Design review of a nanobody against a ComN-like regulator

The binder covers a mostly helical surface of the ComN-like post-transcriptional regulator from Longibaculum muris, where acidic and aromatic side chains lie beside a loop bearing a tryptophan. All structures and outcomes here are model predictions, and none comes from an experiment.

Target sequence: MNTEEMMNQIEILCTSLSKKNYAEHIQKGYNLLKEWYDLGYKKDDVYHILHQYYQNLDDELISDFIADLMDNIVGWCSPQMRIWKD

Starting nanobody: QVQLVESGGGLVQAGGSLRLSCAASERLFGKGRGGWFRQAPGKEREFVAAIRRSGKRTDYADSVKGRFTISRDNNKNTISLQMNSLKPEDTAVYYCAAYVFEPDEEGKPPKSHWGQGTQVTVSS

Predicted starting complex, target first:
């Protein structure tokens, strides 16, 4: 799976994102990050991909969504939610 | 360059309340994340609470949900942590923390900024 394919999966979640499905979509996004970790992607590379996408966003809900996923990468979350262990 | 200054720590009886405050030297809390971590002696520093960039969403560690409330003051560049129903296991040094989504180095996660910490001691 290449980087473009991985980001396409995130974008699908963003395209259909709403306040009603936000929690469900966060869980799906979190699971995608776990798959990237299992595939051997490094923390900094995954962060960079999401951060580049984040910088170009105008939509507040989608921006919050991507920021929430980045929290799980940088460790601003409960310990059991950390994907990359230092 | 960035300084975070905590206040409000102290000694309190179990069941009591304390309110922590953190002031930043720059407008960090509107550009990224602000939050609280804590560290008890002999343990790793642990996440306590965070407030989202928008100010609309908050996150809490399971051990403090329903008892602690994080908030942001829009005009004072501060965050606060209201701690109710305190327990002896809440005893720790509490650190204010912040980061922004503007990394200084290409492709690396931003470093978190930390205050010096404030002691909270809950007696039984």
């Amino acid at each position: 799976m290449n980087t473009e394919e991985m980001m396409n999966q995130i974008e699908i979640l963003c395209t259909s994102l709403s306040k009603k499905n936000y929690a469900e979509h966060i869980q799906k996004g979190y699971n995608l990050l776990k798959e990237w970790y299992d595939l051997g992607y490094k923390k900094d590379d995954v962060y960079h991909i999401l951060h580049q996408y984040y910088q170009n966003l105008d939509d507040e809900l989608i921006s919050d969504f991507i920021a929430d996923l980045m929290d799980n990468i940088v460790g601003w979350c409960s310990p059991q939610m950390r994907i990359w262990k230092d | 360059q960035v300084q975070l200054v905590e206040s409000g720590g102290g000694l309190v009886q179990a069941g009591g309340s304390l309110r922590l405050s953190c002031a930043a030297s720059e407008r960090l809390f509107g550009k990224g994340r602000g939050g609280w971590f804590r560290q008890a002696p002999g343990k790793e520093r642990e996440f306590v609470a965070a407030i989202r960039r928008s100010g609309k969403r908050t996150d809490y560690a399971d051990s403090v949900k329903g008892r602690f409330t994080i908030s942001r003051d829009n005009n004072k560049n501060t965050i606060s942590l209201q701690m109710n129903s305190l327990k002896p296991e809440d005893t720790a040094v509490y650190y204010c923390a912040a980061y922004v989504f503007e990394p200084d180095e290409e492709g690396k996660p931003p470093k978190s900024h930390w205050g010096q910490g404030t002691q909270v001691t809950v007696s039984s």

Numbering runs sequentially along each chain, without an antibody scheme. Initially, the binder's Arg33 and Arg52 pair with target Asp68 and Asp71, its framework and CDR3 surround target Trp76, and its Phe101 rests on target Tyr54, Ala67 and Met70. Each step alters the binder and is compared with the best design so far.

The first step, Tyr99 to Pro with Ser112 to Gly in CDR3, is about level by the score and is not kept. The original residues hydrogen-bond to target Asp71 and Trp76, respectively. The variant cannot be placed reliably, so the tie says little about whether those bonds are dispensable.

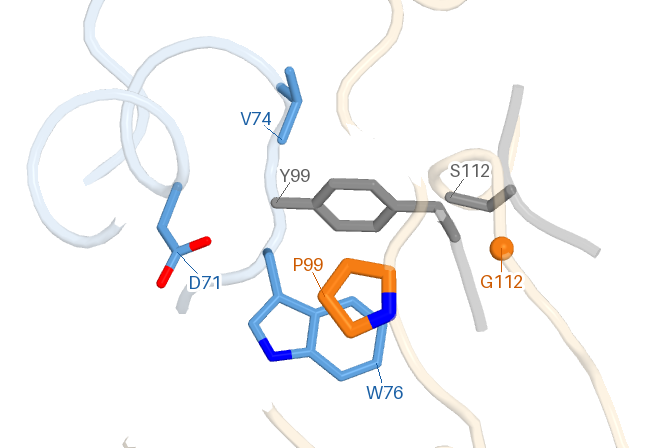
Tyr99 to Pro and Ser112 to Gly near Asp71, Val74 and Trp76, with old side chains gray, new ones orange and target residues blue. Throughout, dashed lines are the polar contacts of just the one model drawn; the text counts only contacts that most of the models share.

With Gly55 to Ile in CDR2 and Tyr99 to Arg, predicted affinity rises, and both are carried forward. Ile55 lies against target Tyr22, where glycine made no stable contact. Arg99 replaces a hydrogen bond to target Asp71 with a salt bridge and still touches Trp76, while binder Ser54 gains hydrogen bonds to target Asp64. Added nonpolar contact and charge pairing could both contribute.

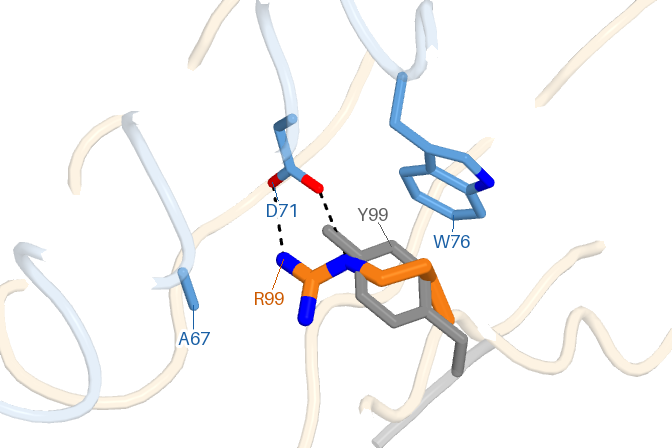
Tyr99 to Arg near target Ala67, Asp71 and Trp76, with the old binder overlaid on the new pose.

Arg33 to Leu in CDR1, together with Glu105 to Ser in CDR3, is disfavored by the calculation. Leucine still touches target Trp76 but cannot reproduce arginine's bond to that residue's backbone or its salt bridge to Asp71. Position 105 has little contact either way, making the arginine's loss the likelier cause.

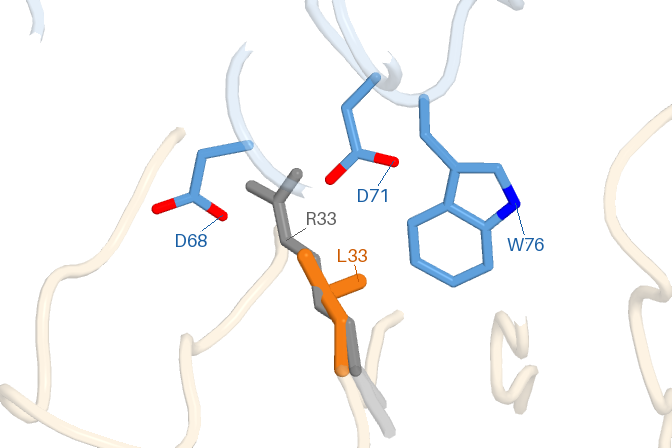
Arg33 to Leu beside target Asp68, Asp71 and Trp76.

Ser112 to Thr is predicted to be tolerated, without displacing the best design so far. The hydroxyl still bonds to target Trp76, and the added packing there brings no evident benefit.

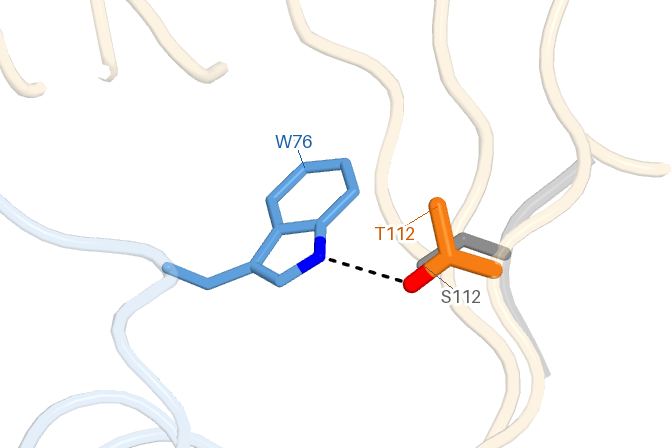
Ser112 to Thr beside target Trp76.

Glu105 to Asp with Pro109 to Val, both in CDR3, leaves predicted affinity essentially unchanged and is set aside. Asp105 gains a hydrogen bond to target Tyr47, which valine, like proline, only grazes. Binder Arg53 and Ser54 lose bonds to target Asp64, possibly cancelling the gain.

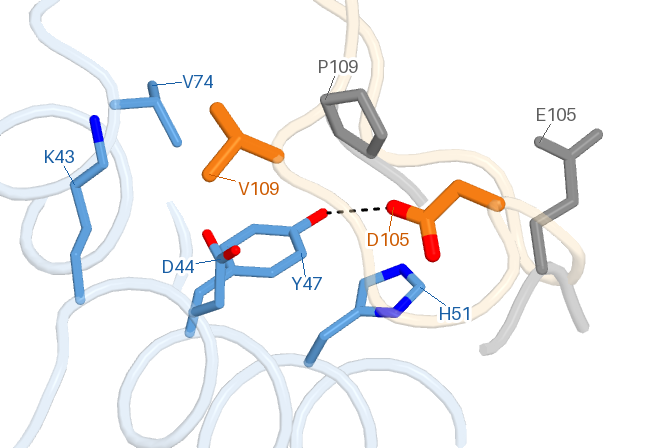
Pro109 to Val and Glu105 to Asp near target Lys43, Asp44, Tyr47, His51 and Val74.

Arg57 to Leu in CDR2 with Pro110 to Leu in CDR3 is superior by the score and becomes the best design so far. Position 110 trades contact with target Tyr47 for Val74, a natural partner for leucine, while position 57 goes from brushing Ile26 to brushing Tyr22. Binder Ile55 also reaches target Leu61, and Arg99 pairs with Asp68, so the credit cannot be assigned to one substitution.

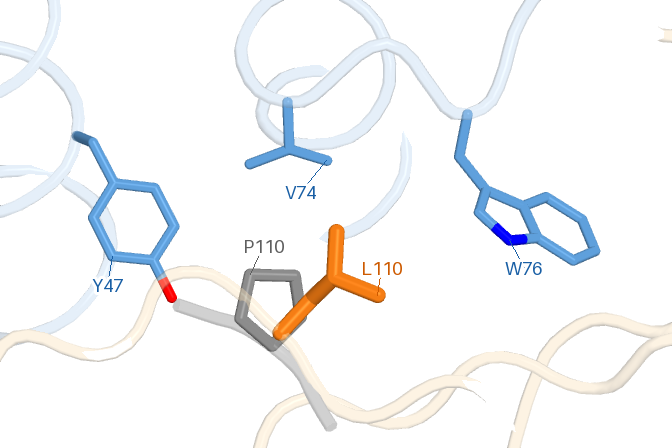
Pro110 to Leu among target Tyr47, Val74 and Trp76.

Predicted affinity falls with Arg33 to His and Arg99 to Asn. Both replacements hydrogen-bond to target Asp71, but the arginines' salt bridges to the Asp68 and Asp71 patch disappear. Largely neutral polar groups seem a poor substitute for positive charge here.

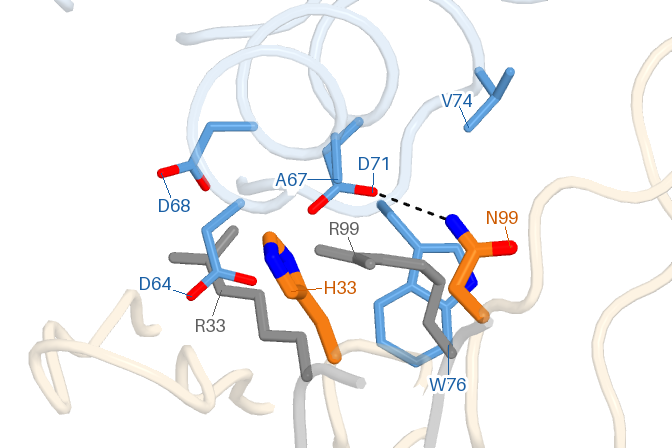
Arg33 to His and Arg99 to Asn near target Asp68, Asp71 and Trp76.

Arg53 to Ile in CDR2, combined with Leu110 to Met, makes no appreciable difference to the score and is not adopted. Methionine preserves the contact with target Val74. Isoleucine gives up a salt bridge to target Asp64, suggesting that this design can spare it.

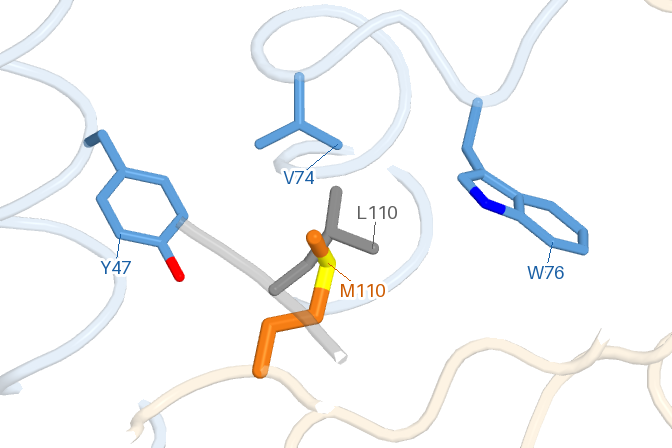
Leu110 to Met near target Tyr47, Val74 and Trp76.

The next step, Arg53 to Phe with Leu57 to Lys, is predicted to be damaging. Phenylalanine likewise abandons target Asp64. Lys57, where leucine brushed target Tyr22, pairs with Asp68, but binder Arg99 loses that partner and Ile55 loses target Lys19 and Leu61. Since removing Arg53 was just tolerated, these wider changes may matter more.

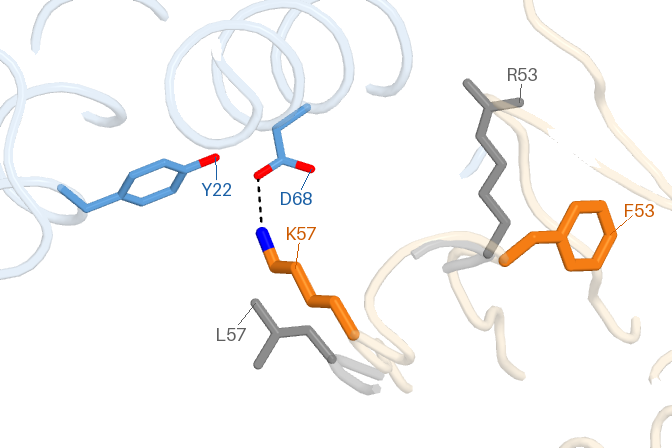
Arg53 to Phe and Leu57 to Lys with target Tyr22 and Asp68, the old binder overlaid on the new pose.

Gly35 to Thr in CDR1 with Pro109 to Asn is neutral by the score and is left behind. Threonine packs against and hydrogen-bonds to target Trp76, which glycine hardly reached, but binder Arg33 loses its packing there. Asn109 adds contact with target His51 while losing a backbone bond to Tyr47. The gains and losses may balance.

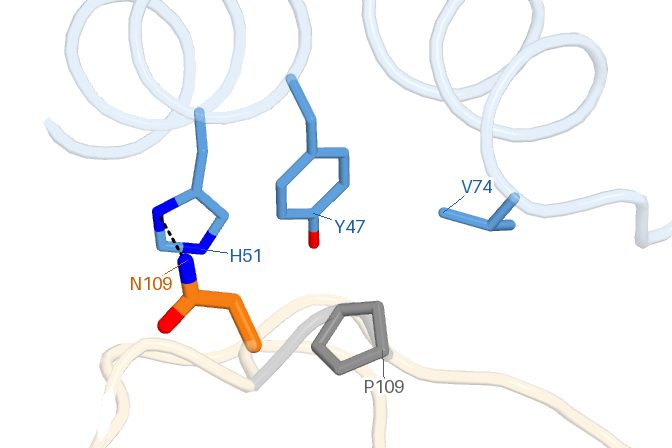
Pro109 to Asn near target Tyr47, His51 and Val74.

For Gly35 to Pro with Leu57 to Tyr, predicted affinity holds steady, and neither is retained. Proline adds packing against target Trp76, and tyrosine reaches Ile26 instead of skimming Tyr22. Contacts shift elsewhere too, including loss of the bridge from binder Arg99 to target Asp68, perhaps offsetting the added bulk's benefit.

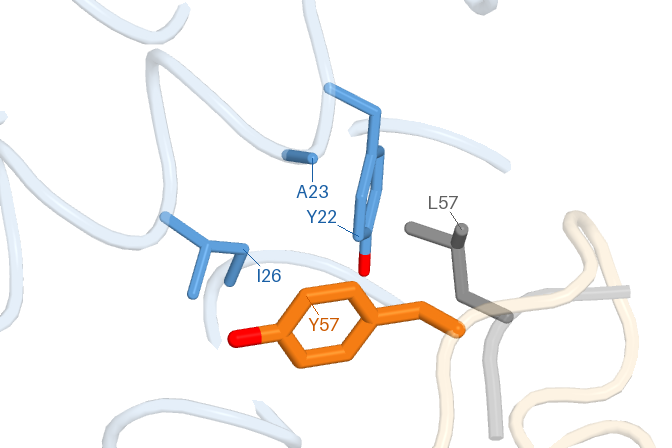
Leu57 to Tyr near target Tyr22, Ala23 and Ile26.

Arg33 to Asn with Ala97 to Tyr, at the base of CDR3, is strongly disfavored by the calculation. Asparagine loses target Asp71 and Trp76 and only skirts Asp64. Tyr97 touches Trp76 as alanine did, while binder Phe101 and Leu110 lose target Val74. Lost charge and crowding by the larger ring are both plausible causes.

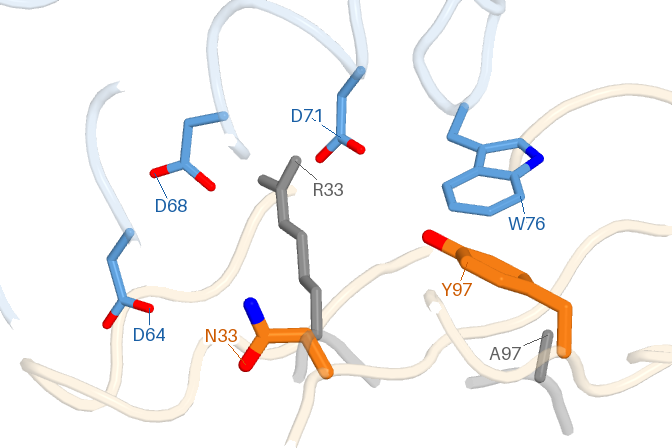
Arg33 to Asn and Ala97 to Tyr near target Asp64, Asp68, Asp71 and Trp76.

Arg52 to Gln, alone in CDR2, raises predicted affinity sharply and is carried forward. Arginine formed a salt bridge with target Asp68, whereas glutamine hydrogen-bonds to both Asp68 and Tyr22. Binder Arg33 also gains packing on target Asp71 and a bond to the Trp76 backbone, although Arg99 loses Asp68. A shorter, neutral amide may fit better and ease repulsion among the binder's arginines.

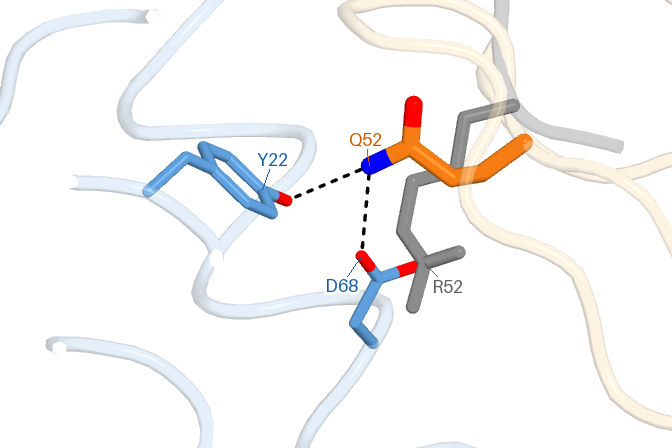
Arg52 to Gln beside target Tyr22 and Asp68.

Arg33 to Lys with Ser54 to Arg in CDR2 is predicted to be tolerated but is not taken up. Lysine keeps the bridge to target Asp71 and adds Asp68, though the Trp76 backbone bond goes. Arg54 replaces serine's hydrogen bonds to target Asp64 with bridges to Asp64 and Glu60, as binder Arg53 loses Glu60. Charge pairing appears largely redistributed.

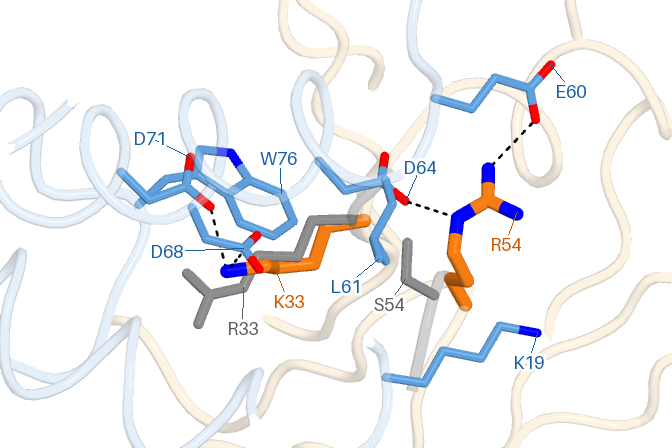
Arg33 to Lys and Ser54 to Arg near target Glu60, Asp64, Asp68, Asp71 and Trp76.

Arg53 to Tyr with Phe101 to Arg in CDR3 is far inferior by the score. Tyr53 forfeits the bridges to target Glu60 and Asp64. Arg101 pairs with Asp64 and stays against target Tyr54, but loses phenylalanine's packing on Tyr47, Ala67 and Met70. That largely nonpolar site probably suits a ring better, though either substitution could contribute.

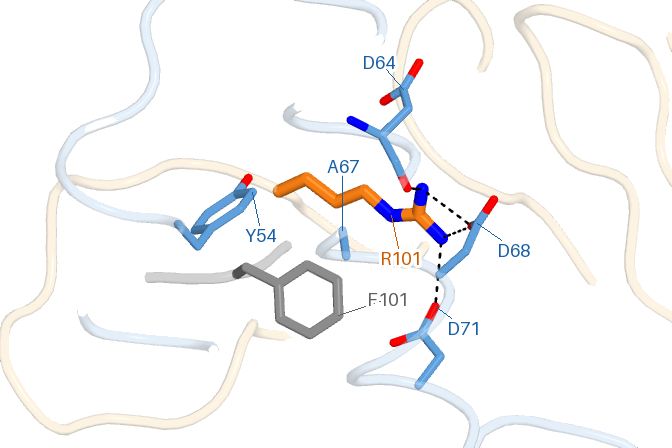
Phe101 to Arg near target Tyr54, Asp64 and Ala67, with the old binder overlaid on the new pose.

Predicted affinity falls steeply with Gln52 to Leu and Ile55 to Tyr. Leucine touches target Tyr22 and Asp68 but cannot hydrogen-bond to them. Tyr55 retains isoleucine's contacts with target Lys19 and Tyr22, adding Leu61 and a bond to the Lys19 backbone. The missing amide is the more apparent cause, although tyrosine's bulk cannot be excluded.

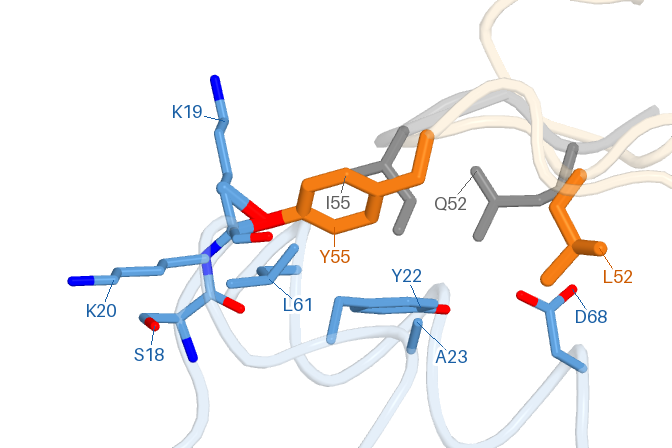
Ile55 to Tyr and Gln52 to Leu near target Lys19, Tyr22, Leu61 and Asp68.

Gly35 to Ser with Ala98 to Gly in CDR3 scores about the same, so the best design so far stands. Serine adds packing and a hydrogen bond to target Trp76, while position 98 remains marginal. Once again, extra contact with the tryptophan yields no clear gain.

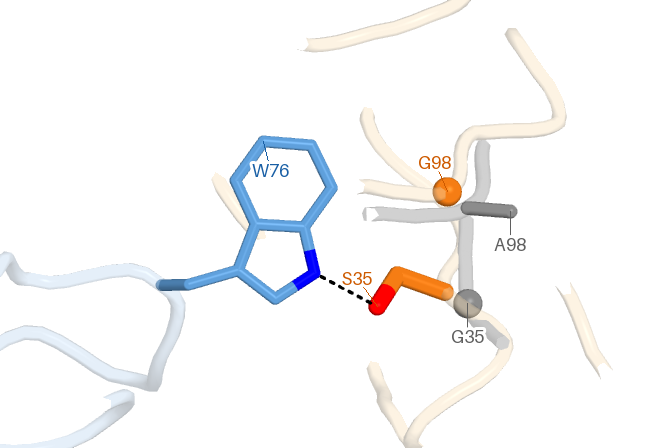
Gly35 to Ser and Ala98 to Gly beside target Trp76.

Ala50 to Pro with Asp59 to Asn, both in CDR2, is predicted to be severely damaging. Aspartate bonded to the side chain and backbone of target Ser78, whereas asparagine makes no lasting contact. Position 50 still only grazes target Trp76, but the pose shifts and binder Arg33 loses Trp76. Either the lost carboxylate or backbone strain from proline could be responsible.

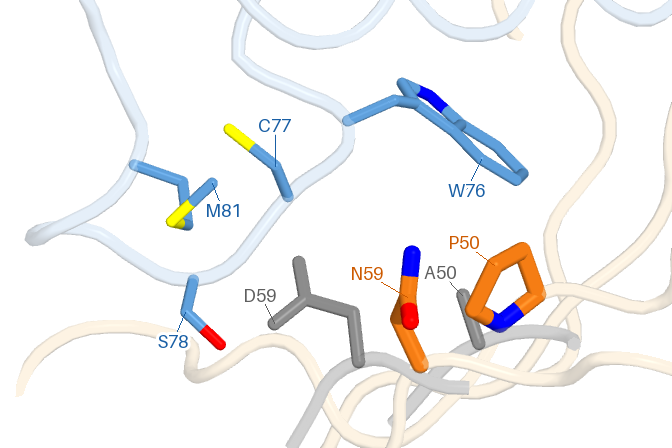
Asp59 to Asn and Ala50 to Pro near target Trp76, Cys77, Ser78 and Met81.

The best design overall combines Arg52 to Gln, Gly55 to Ile, Arg57 to Leu, Tyr99 to Arg and Pro110 to Leu. It is far superior to the start by the score, and its interface is modelled with confidence.

Final nanobody: QVQLVESGGGLVQAGGSLRLSCAASERLFGKGRGGWFRQAPGKEREFVAAIQRSIKLTDYADSVKGRFTISRDNNKNTISLQMNSLKPEDTAVYYCAARVFEPDEEGKPLKSHWGQGTQVTVSS

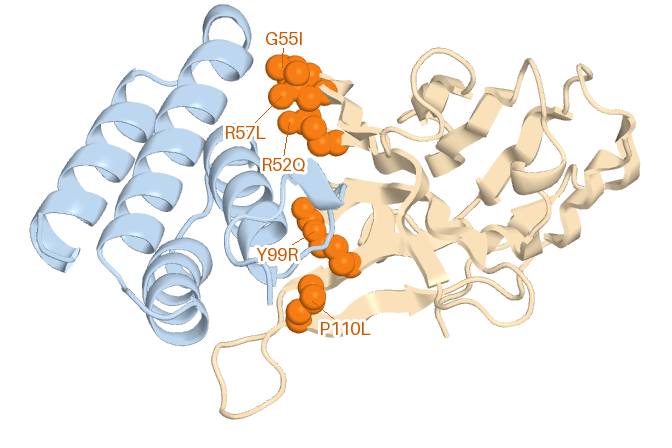
The final complex, with the target pale blue, the binder pale orange and side chains that differ from the start as orange spheres.

On this target, the predictions favor positive side chains at binder positions 33 and 99, facing Asp71 and lying against Trp76. At binder position 52 they favor a neutral amide linking target Tyr22 and Asp68, the only gain traced to a single substitution. Evidence from paired changes supports nonpolar residues at binder positions 55 and 57 near target Tyr22, leucine or methionine at 110 against Val74, phenylalanine at 101 against Tyr54 and Met70, and aspartate at 59 for Ser78.

The calculations discourage removing the charge at binder position 33 or making 52 nonpolar, and they suggest caution with proline at 50, a bulky ring at 97 and charge at 101. Binder positions 35, 105 and 109 appear permissive, but further contact around target Trp76 and further salt bridges bring no reliable rise in predicted affinity.